Antibody Fv variants against a DUF177 domain-containing protein

Target sequence, from a DUF177 domain-containing protein: MLSFNVAQLEKGLIGSTREYQIDDPLTVDGQNINVKGSVKFTRTNRSILVSTDLKTALPLECCRCLNQYECPLEVRFEEEFFPTLDVTSGLPLDVEDAEENFTIDEHHVLDLTEAIRQYVILAQPMKPLCRIDCPGIQTK

Starting Fv, numbered sequentially along each chain: VH: QITLKESGPTLVKPTQTLTLTCTVSGFDAAYSRINWIRQPPGKALEWLGVIAPLNRKSYNAAFMSRLTITKDNSKNQVVLTMNNMDPVDTATYYCARRGILPSKWAFDYWGQGTLVTVSS VL: DIQMTQSPSSLSASVGDRVTITCKASQDIYTYLAWYQQKPGKAPKLLIYDADILQTGVPDRFSGSGYGTDFTFTISSLQPEDIATYFCQQDKSSPYTFGQGTKLEIK

The predicted pose of the binder on its target:
């Protein structure tokens, strides 16, 4: 799935990395899509930084011809995930419940699902076109 | 080249609403954390709030009841709205980017700032 | 809120002098502290992050140290272009707070 146990990385040296290849289903706005590519986790002084290079395709409606088409999307983002429990001591960490932060759960599981879903939504073109030079609705 | 620039009114009357726009260039605001920070004359800087990717936000509790930060990704702009201005809110207002690795938590690029005066 | 207390509030020194500014946090901030330089009429410029790491492009006469609540910023040999106000800032928890600043002048 899109969940990873990061306990060993949390114990590692600052700057340590882990890379994974994903090829997994995801639901976005009621559409089932597949997300494929690489994710890189980097241990920072207080978090795990996630860097992604992902590809997917999302069914969209062309804004000129109104036909449905498969819109290819590249999903590249960086997000920090903050631990809520210290991996060594087992004590709660002072992590703010600020709306801006993603977190790692008490079992040291880092779940990318919601972050990827939201970045797929963000990656959509403002003006979807089935091709760059779409002629629009054709009438005879 | 990375730049941020604040724009908006320089004079506001008490009780009015302040709206400032931060226009960024050289990076994509949609994928960045943009902060608002102000400096009253002769006083310390005060962090006001941040807007992060995916429209996530955090505000300084002292200002949160009258503060809104929004983002317009199509224009690469971040907007600060602050209601019910008072003369004590007179300050230079900055927008600033939170750094990327390795300086992830510090403010690595700042706008030039805009002085906002609140008086009758 | 974490209060940042900076001292001295102002300082006069000669070119070539070693300058030291201190910053004290009201609670443990580990190494989550940055130092900024602000020249008159200009925005702050990041010098040091994570207490002791020099930002890219900053001259090596600037340095920082500290852990926990007590932090020190040093200019090893003051230059004329170092006239500015210097601030510390904690980045451990919101609201992110700044010291009141130290105004540095040349004698």

All structures and outcomes described here are computed predictions, plausible but untested by experiment.

1. VH R56A, in CDR-H2, gives a far poorer predicted binder than the starting design. The arginine forms a salt bridge with target E79, hydrogen-bonds to the backbone of target E100 and lies against target E99 and F102. Alanine has neither the charge nor the reach for this acidic patch, which probably explains why the variant cannot be placed reliably on the target. VH R56 stays.

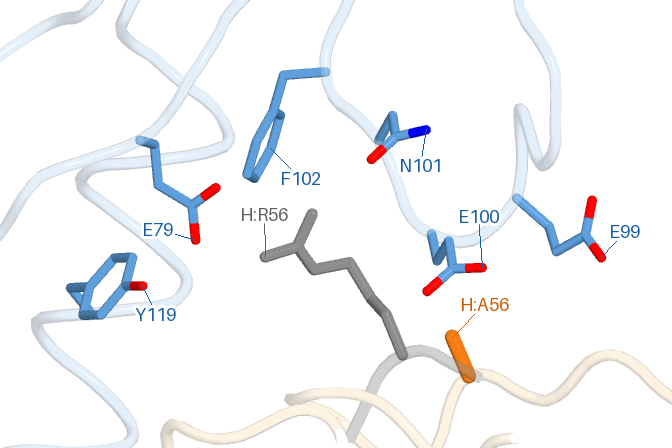
VH R56A near target E79, E99, E100 and F102, with the old side chain gray, the new one orange and target residues blue. Dashes in these pictures mark polar contacts in a single prediction; the discussion ignores those that don't recur across predictions.

2. VL Y32Q, in CDR-L1, is level with the starting design by the score. Tyrosine rests against target loop residue R46, whereas glutamine only grazes it, suggesting that the ring contact adds little in this setting. The change is not kept.

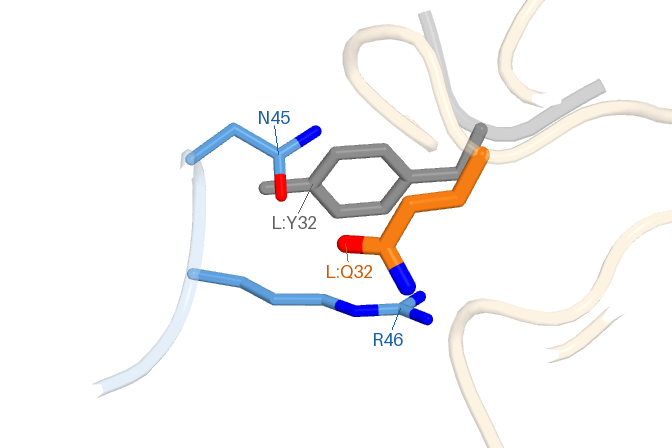
VL Y32Q beside target N45 and R46.

3. VL S94I, in CDR-L3, leaves predicted binding about the same. A backbone hydrogen bond between this position and target E96 gives way to a marginal contact with target D97. The bond seems dispensable, and a hydrophobic side chain has little to gain from an acidic loop. Serine is retained.

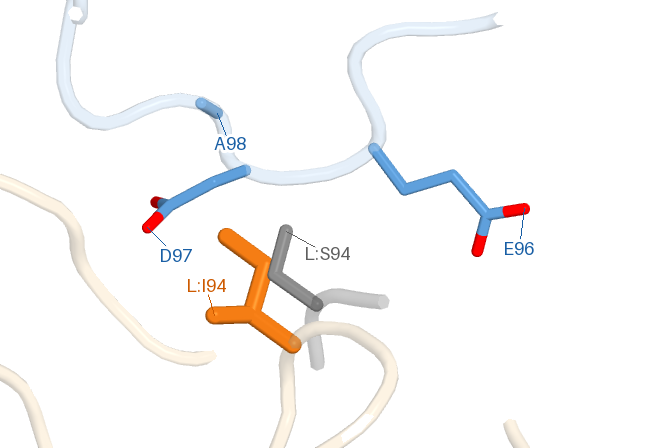
VL S94I with target E96, D97 and A98.

4. With VH Y31I, in CDR-H1, the variant is far inferior to the starting design by the score. Tyrosine lies against target helix residues Y119 and L122, and with isoleucine no dependable binding arrangement emerges. Hydrophobicity alone appears insufficient: this surface probably needs the reach and flat face of the ring. The tyrosine stays.

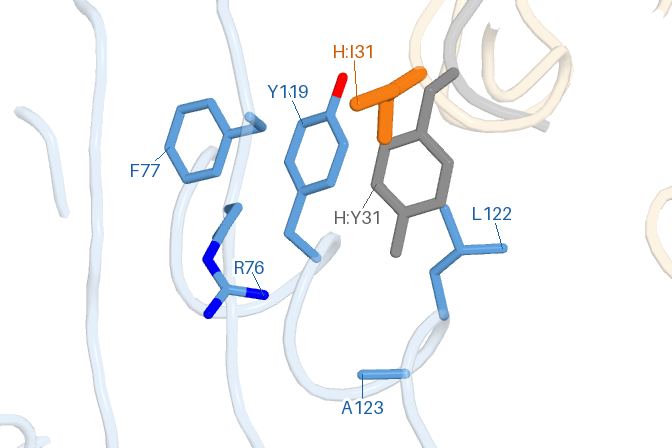
VH Y31I among target F77, Y119, L122 and A123.

5. VH S58R + VL S94F, in CDR-H2 and CDR-L3, makes a much poorer predicted binder. Beforehand, VH S58 just brushes target E100 and VL S94 has its backbone hydrogen bond to target E96. Afterwards the complex is too uncertain to assign contacts. Arginine might seem suited to these acidic neighbors, but either large side chain could crowd them, and the effects cannot be separated. Both changes are dropped.

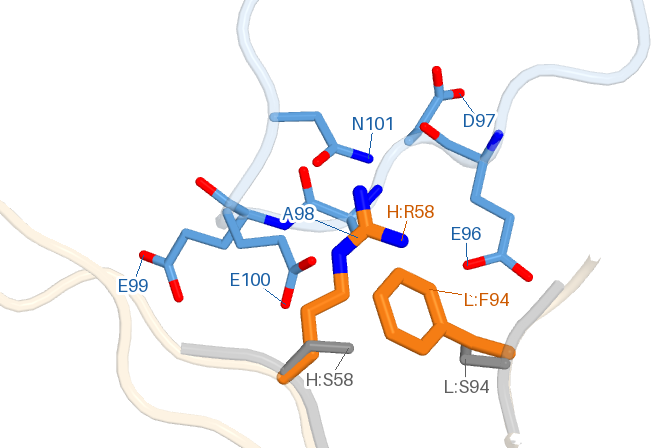
VH S58R + VL S94F overlaid on the earlier design's pose, along target E96 to N101.

6. VH W105R, in CDR-H3, is superior by the score and becomes the best design so far. Tryptophan sits against target R46, E80 and F82. Arginine still touches R46 and F82 and forms a salt bridge with E80, which may outweigh the cost of bringing a positive charge near R46. The surrounding loop also adjusts: VH R98 switches its salt bridge from target E100 to E80, VH S103 meets target N45, and VH L101 leaves target L49.

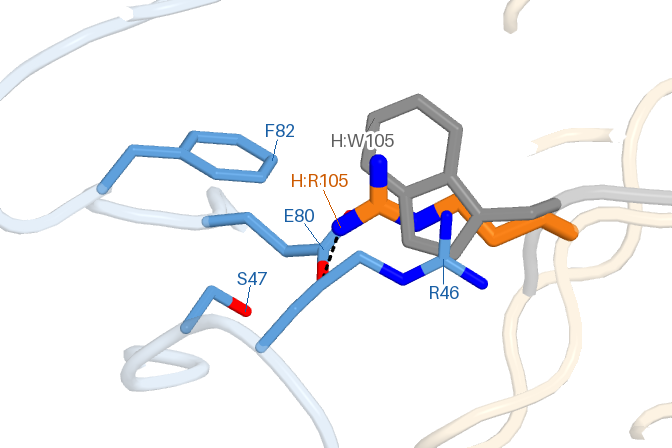
VH W105R next to target R46, E80 and F82.

7. VH A30Y + VH R105W is far inferior by the score to the best design so far. VH A30, in CDR-H1, contacts target L122, and VH R105 pairs with target E80, but the variant has no trustworthy placement. Restoring tryptophan undoes the previous gain, yet the starting design forms a defined interface with it. That points to the tyrosine as a further problem, perhaps through excess bulk against the helix. Neither change is kept.

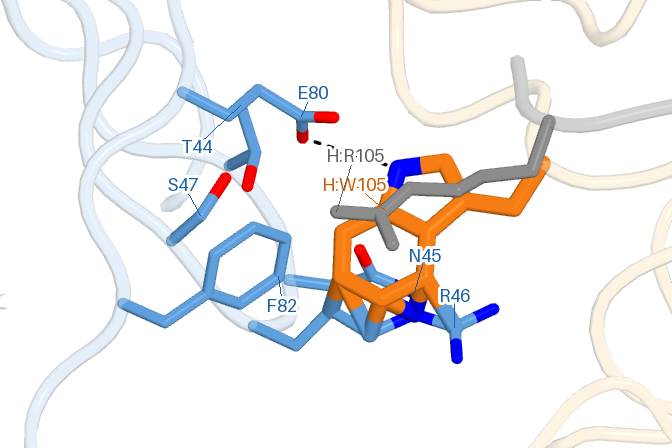
VH R105W with target N45, R46, E80 and F82.

8. VH A52R, in CDR-H2, yields a better predicted binder and is carried forward alongside VH R105. Alanine has no lasting contact with the target, while arginine reaches target D97 to form a salt bridge. New hydrogen bonds join VH R33 to the target E78 backbone, the VH K57 backbone to target E100, and the backbones of VH P102 and target N45. Meanwhile, VH S103 and VL D50 lose their contacts with target N45, and VH R105 leaves target F82. The gain may reflect both charge matching and this wider adjustment.

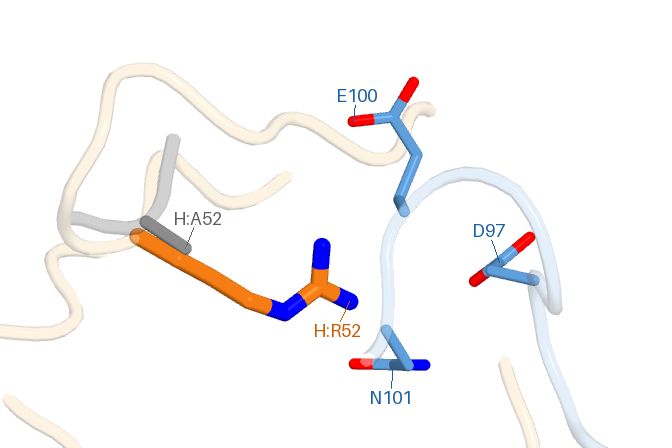
VH A52R near target D97, E100 and N101.

9. VL Y32N is inferior by the score to the best design so far and is set aside. In that design, tyrosine rests against target N45 and R46 and hydrogen-bonds to the N45 backbone. The shorter asparagine offers only hydrogen bonding to N45. VL D91 also loses its salt bridge with target R46, and VH P102 its backbone bond with target N45. New contacts from VH P102 to target T42 and L49, and from VH R105 to target N45, apparently do not compensate.

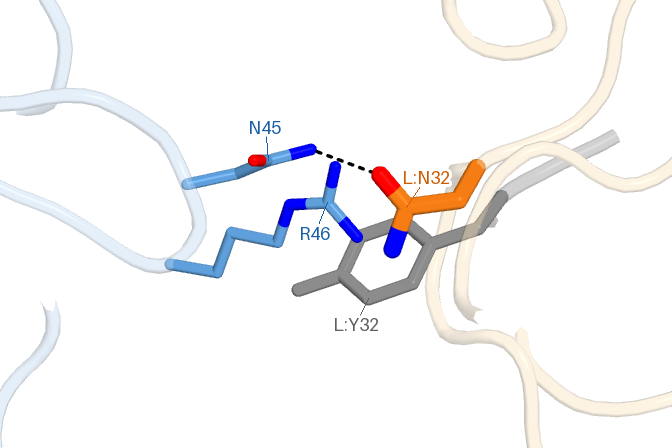
VL Y32N beside target N45 and R46.

10. VH P53E + VH L54E, both in CDR-H2, produces a far poorer predicted binder. Proline touches target Y119, and leucine nestles among target F102, Q118, Y119 and L122. With the glutamates, no convincing complex is found. Burying negative charges on this largely hydrophobic patch, close to target E79, is probably costly, and losing proline may also loosen the loop. Neither change is tested alone, and both original residues stay.

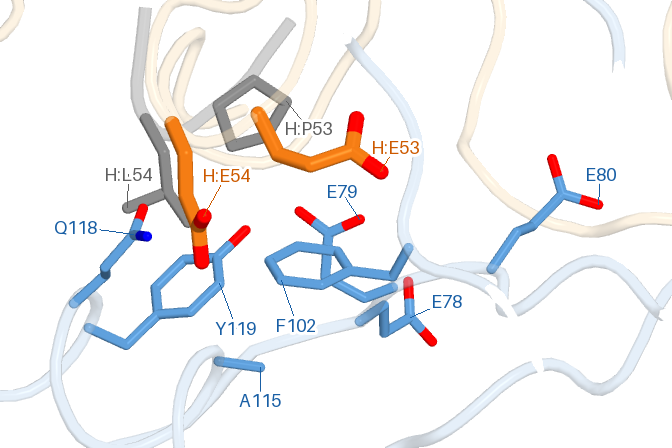
VH P53E + VH L54E overlaid on the earlier design's pose, with target E79, F102, Q118 and Y119.

11. VH L101S, in CDR-H3, is superior by the score and joins the best design so far. Leucine by now makes only glancing contact with target T44, and serine does the same, so the contacts do not explain the gain. A small polar residue may simply suit a loop position that buries little against the target.

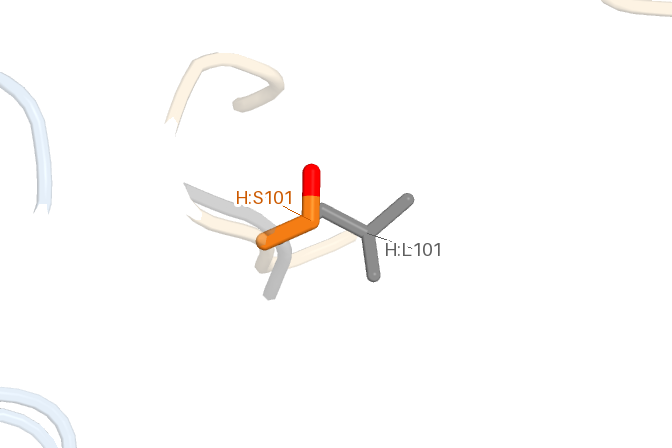
VH L101S, with no target residue close enough to be drawn.

12. VH K104E + VL Y32N gives a better predicted binder, and both changes are carried forward. VH position 104, in CDR-H3, has no persistent target contact as either lysine or glutamate. VL N32 preserves the tyrosine's contacts with target N45 and R46, including the bond to the N45 backbone, and adds hydrogen bonds to both residues. VH I100 gains contact with target E78 and E79, VH P102 trades target G15 and its N45 backbone bond for L49, and VH Y31 leaves target F77. Since VL Y32N alone is inferior in variant 9, its effect may depend on VH S101 or VH E104, and neither new change can take sole credit.

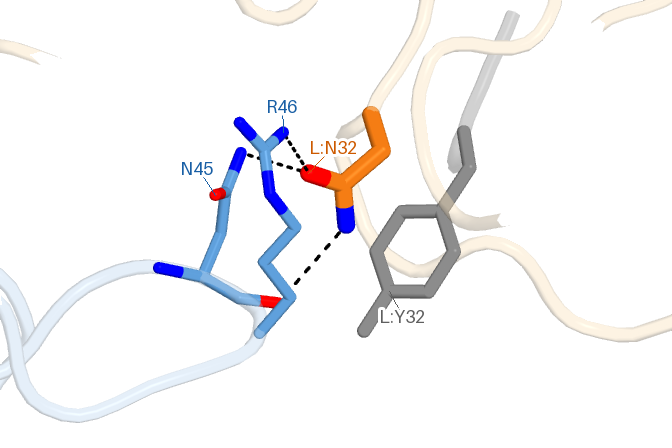
VL Y32N shown with target N45 and R46.

13. VH I100V, in CDR-H3, roughly matches the best design so far by the score. Isoleucine lies across target strand residues L49, E78, E79 and E80, while the shorter valine reaches only L49 and E80. The extra contacts therefore seem to add little. Isoleucine is retained.

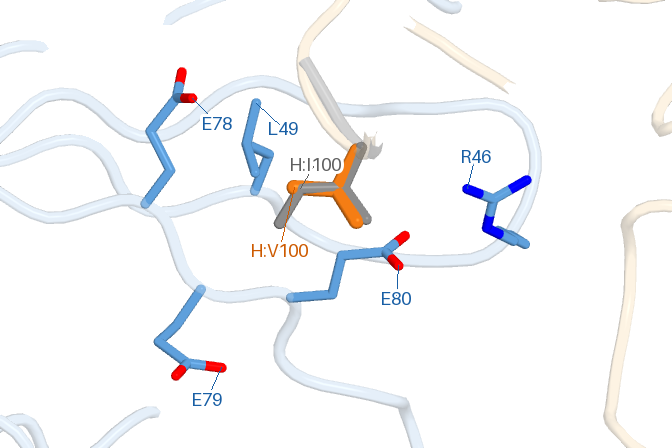
VH I100V with target L49, E78, E79 and E80.

14. VL S93A, in CDR-L3, makes no appreciable difference to predicted binding and is not adopted. Serine only skims target E96, and alanine has no consistent contact, so the hydroxyl appears unimportant at this edge of the interface.

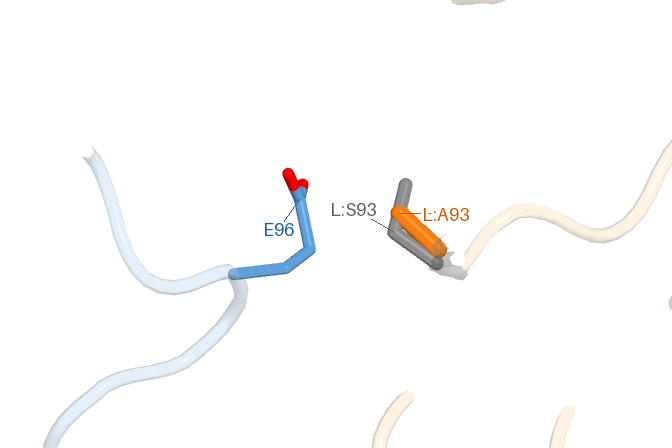
VL S93A near target E96.

The best design overall is variant 12, which carries VH A52R + VH L101S + VH K104E + VH W105R + VL Y32N. It is far superior to the starting design by the score, and its interface is predicted with confidence.

Final Fv: VH: QITLKESGPTLVKPTQTLTLTCTVSGFDAAYSRINWIRQPPGKALEWLGVIRPLNRKSYNAAFMSRLTITKDNSKNQVVLTMNNMDPVDTATYYCARRGISPSERAFDYWGQGTLVTVSS VL: DIQMTQSPSSLSASVGDRVTITCKASQDIYTNLAWYQQKPGKAPKLLIYDADILQTGVPDRFSGSGYGTDFTFTISSLQPEDIATYFCQQDKSSPYTFGQGTKLEIK

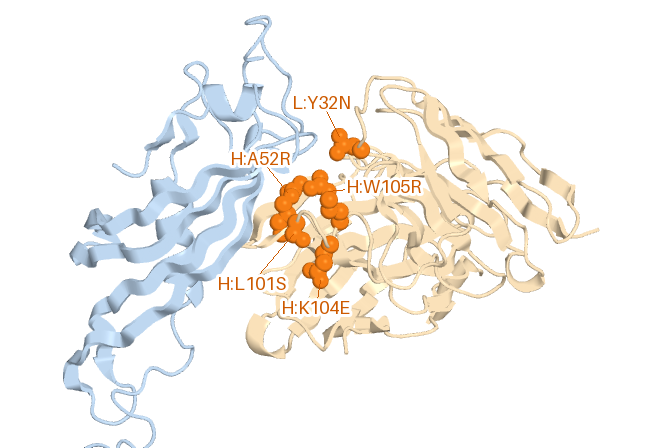
The whole final complex, with the target pale blue, the binder pale orange and side chains that differ from the start as orange spheres.

Against this target, the predictions favor a hydrophobic anchor bordered by charged and polar contacts. An aromatic VH Y31 and nonpolar VH P53 and L54 cover the patch around target F102, Y119 and L122. Beside it, the long, positive side chains of VH R33 and R56 pair with target E79. The target's N45 and R46 loop takes polar partners in VL T31, N32, D50 and D91, although the value of VL N32 appears to depend on its surroundings.

Arginine is also favored at VH 52 and 105, but the salt bridges these residues first make with target D97 and E80 are absent from the final interface, so their lasting role is uncertain. Serine is preferred to leucine at VH 101, either isoleucine or valine serves at VH 100, and the single changes at VL 93 and 94 matter little. The predictions argue against shortening VH R56 or swapping the VH Y31 ring for isoleucine. On the less direct evidence of paired changes, they also disfavor acids at VH 53 and 54, a large ring at VH 30, and added bulk at VH 58 and VL 94 together.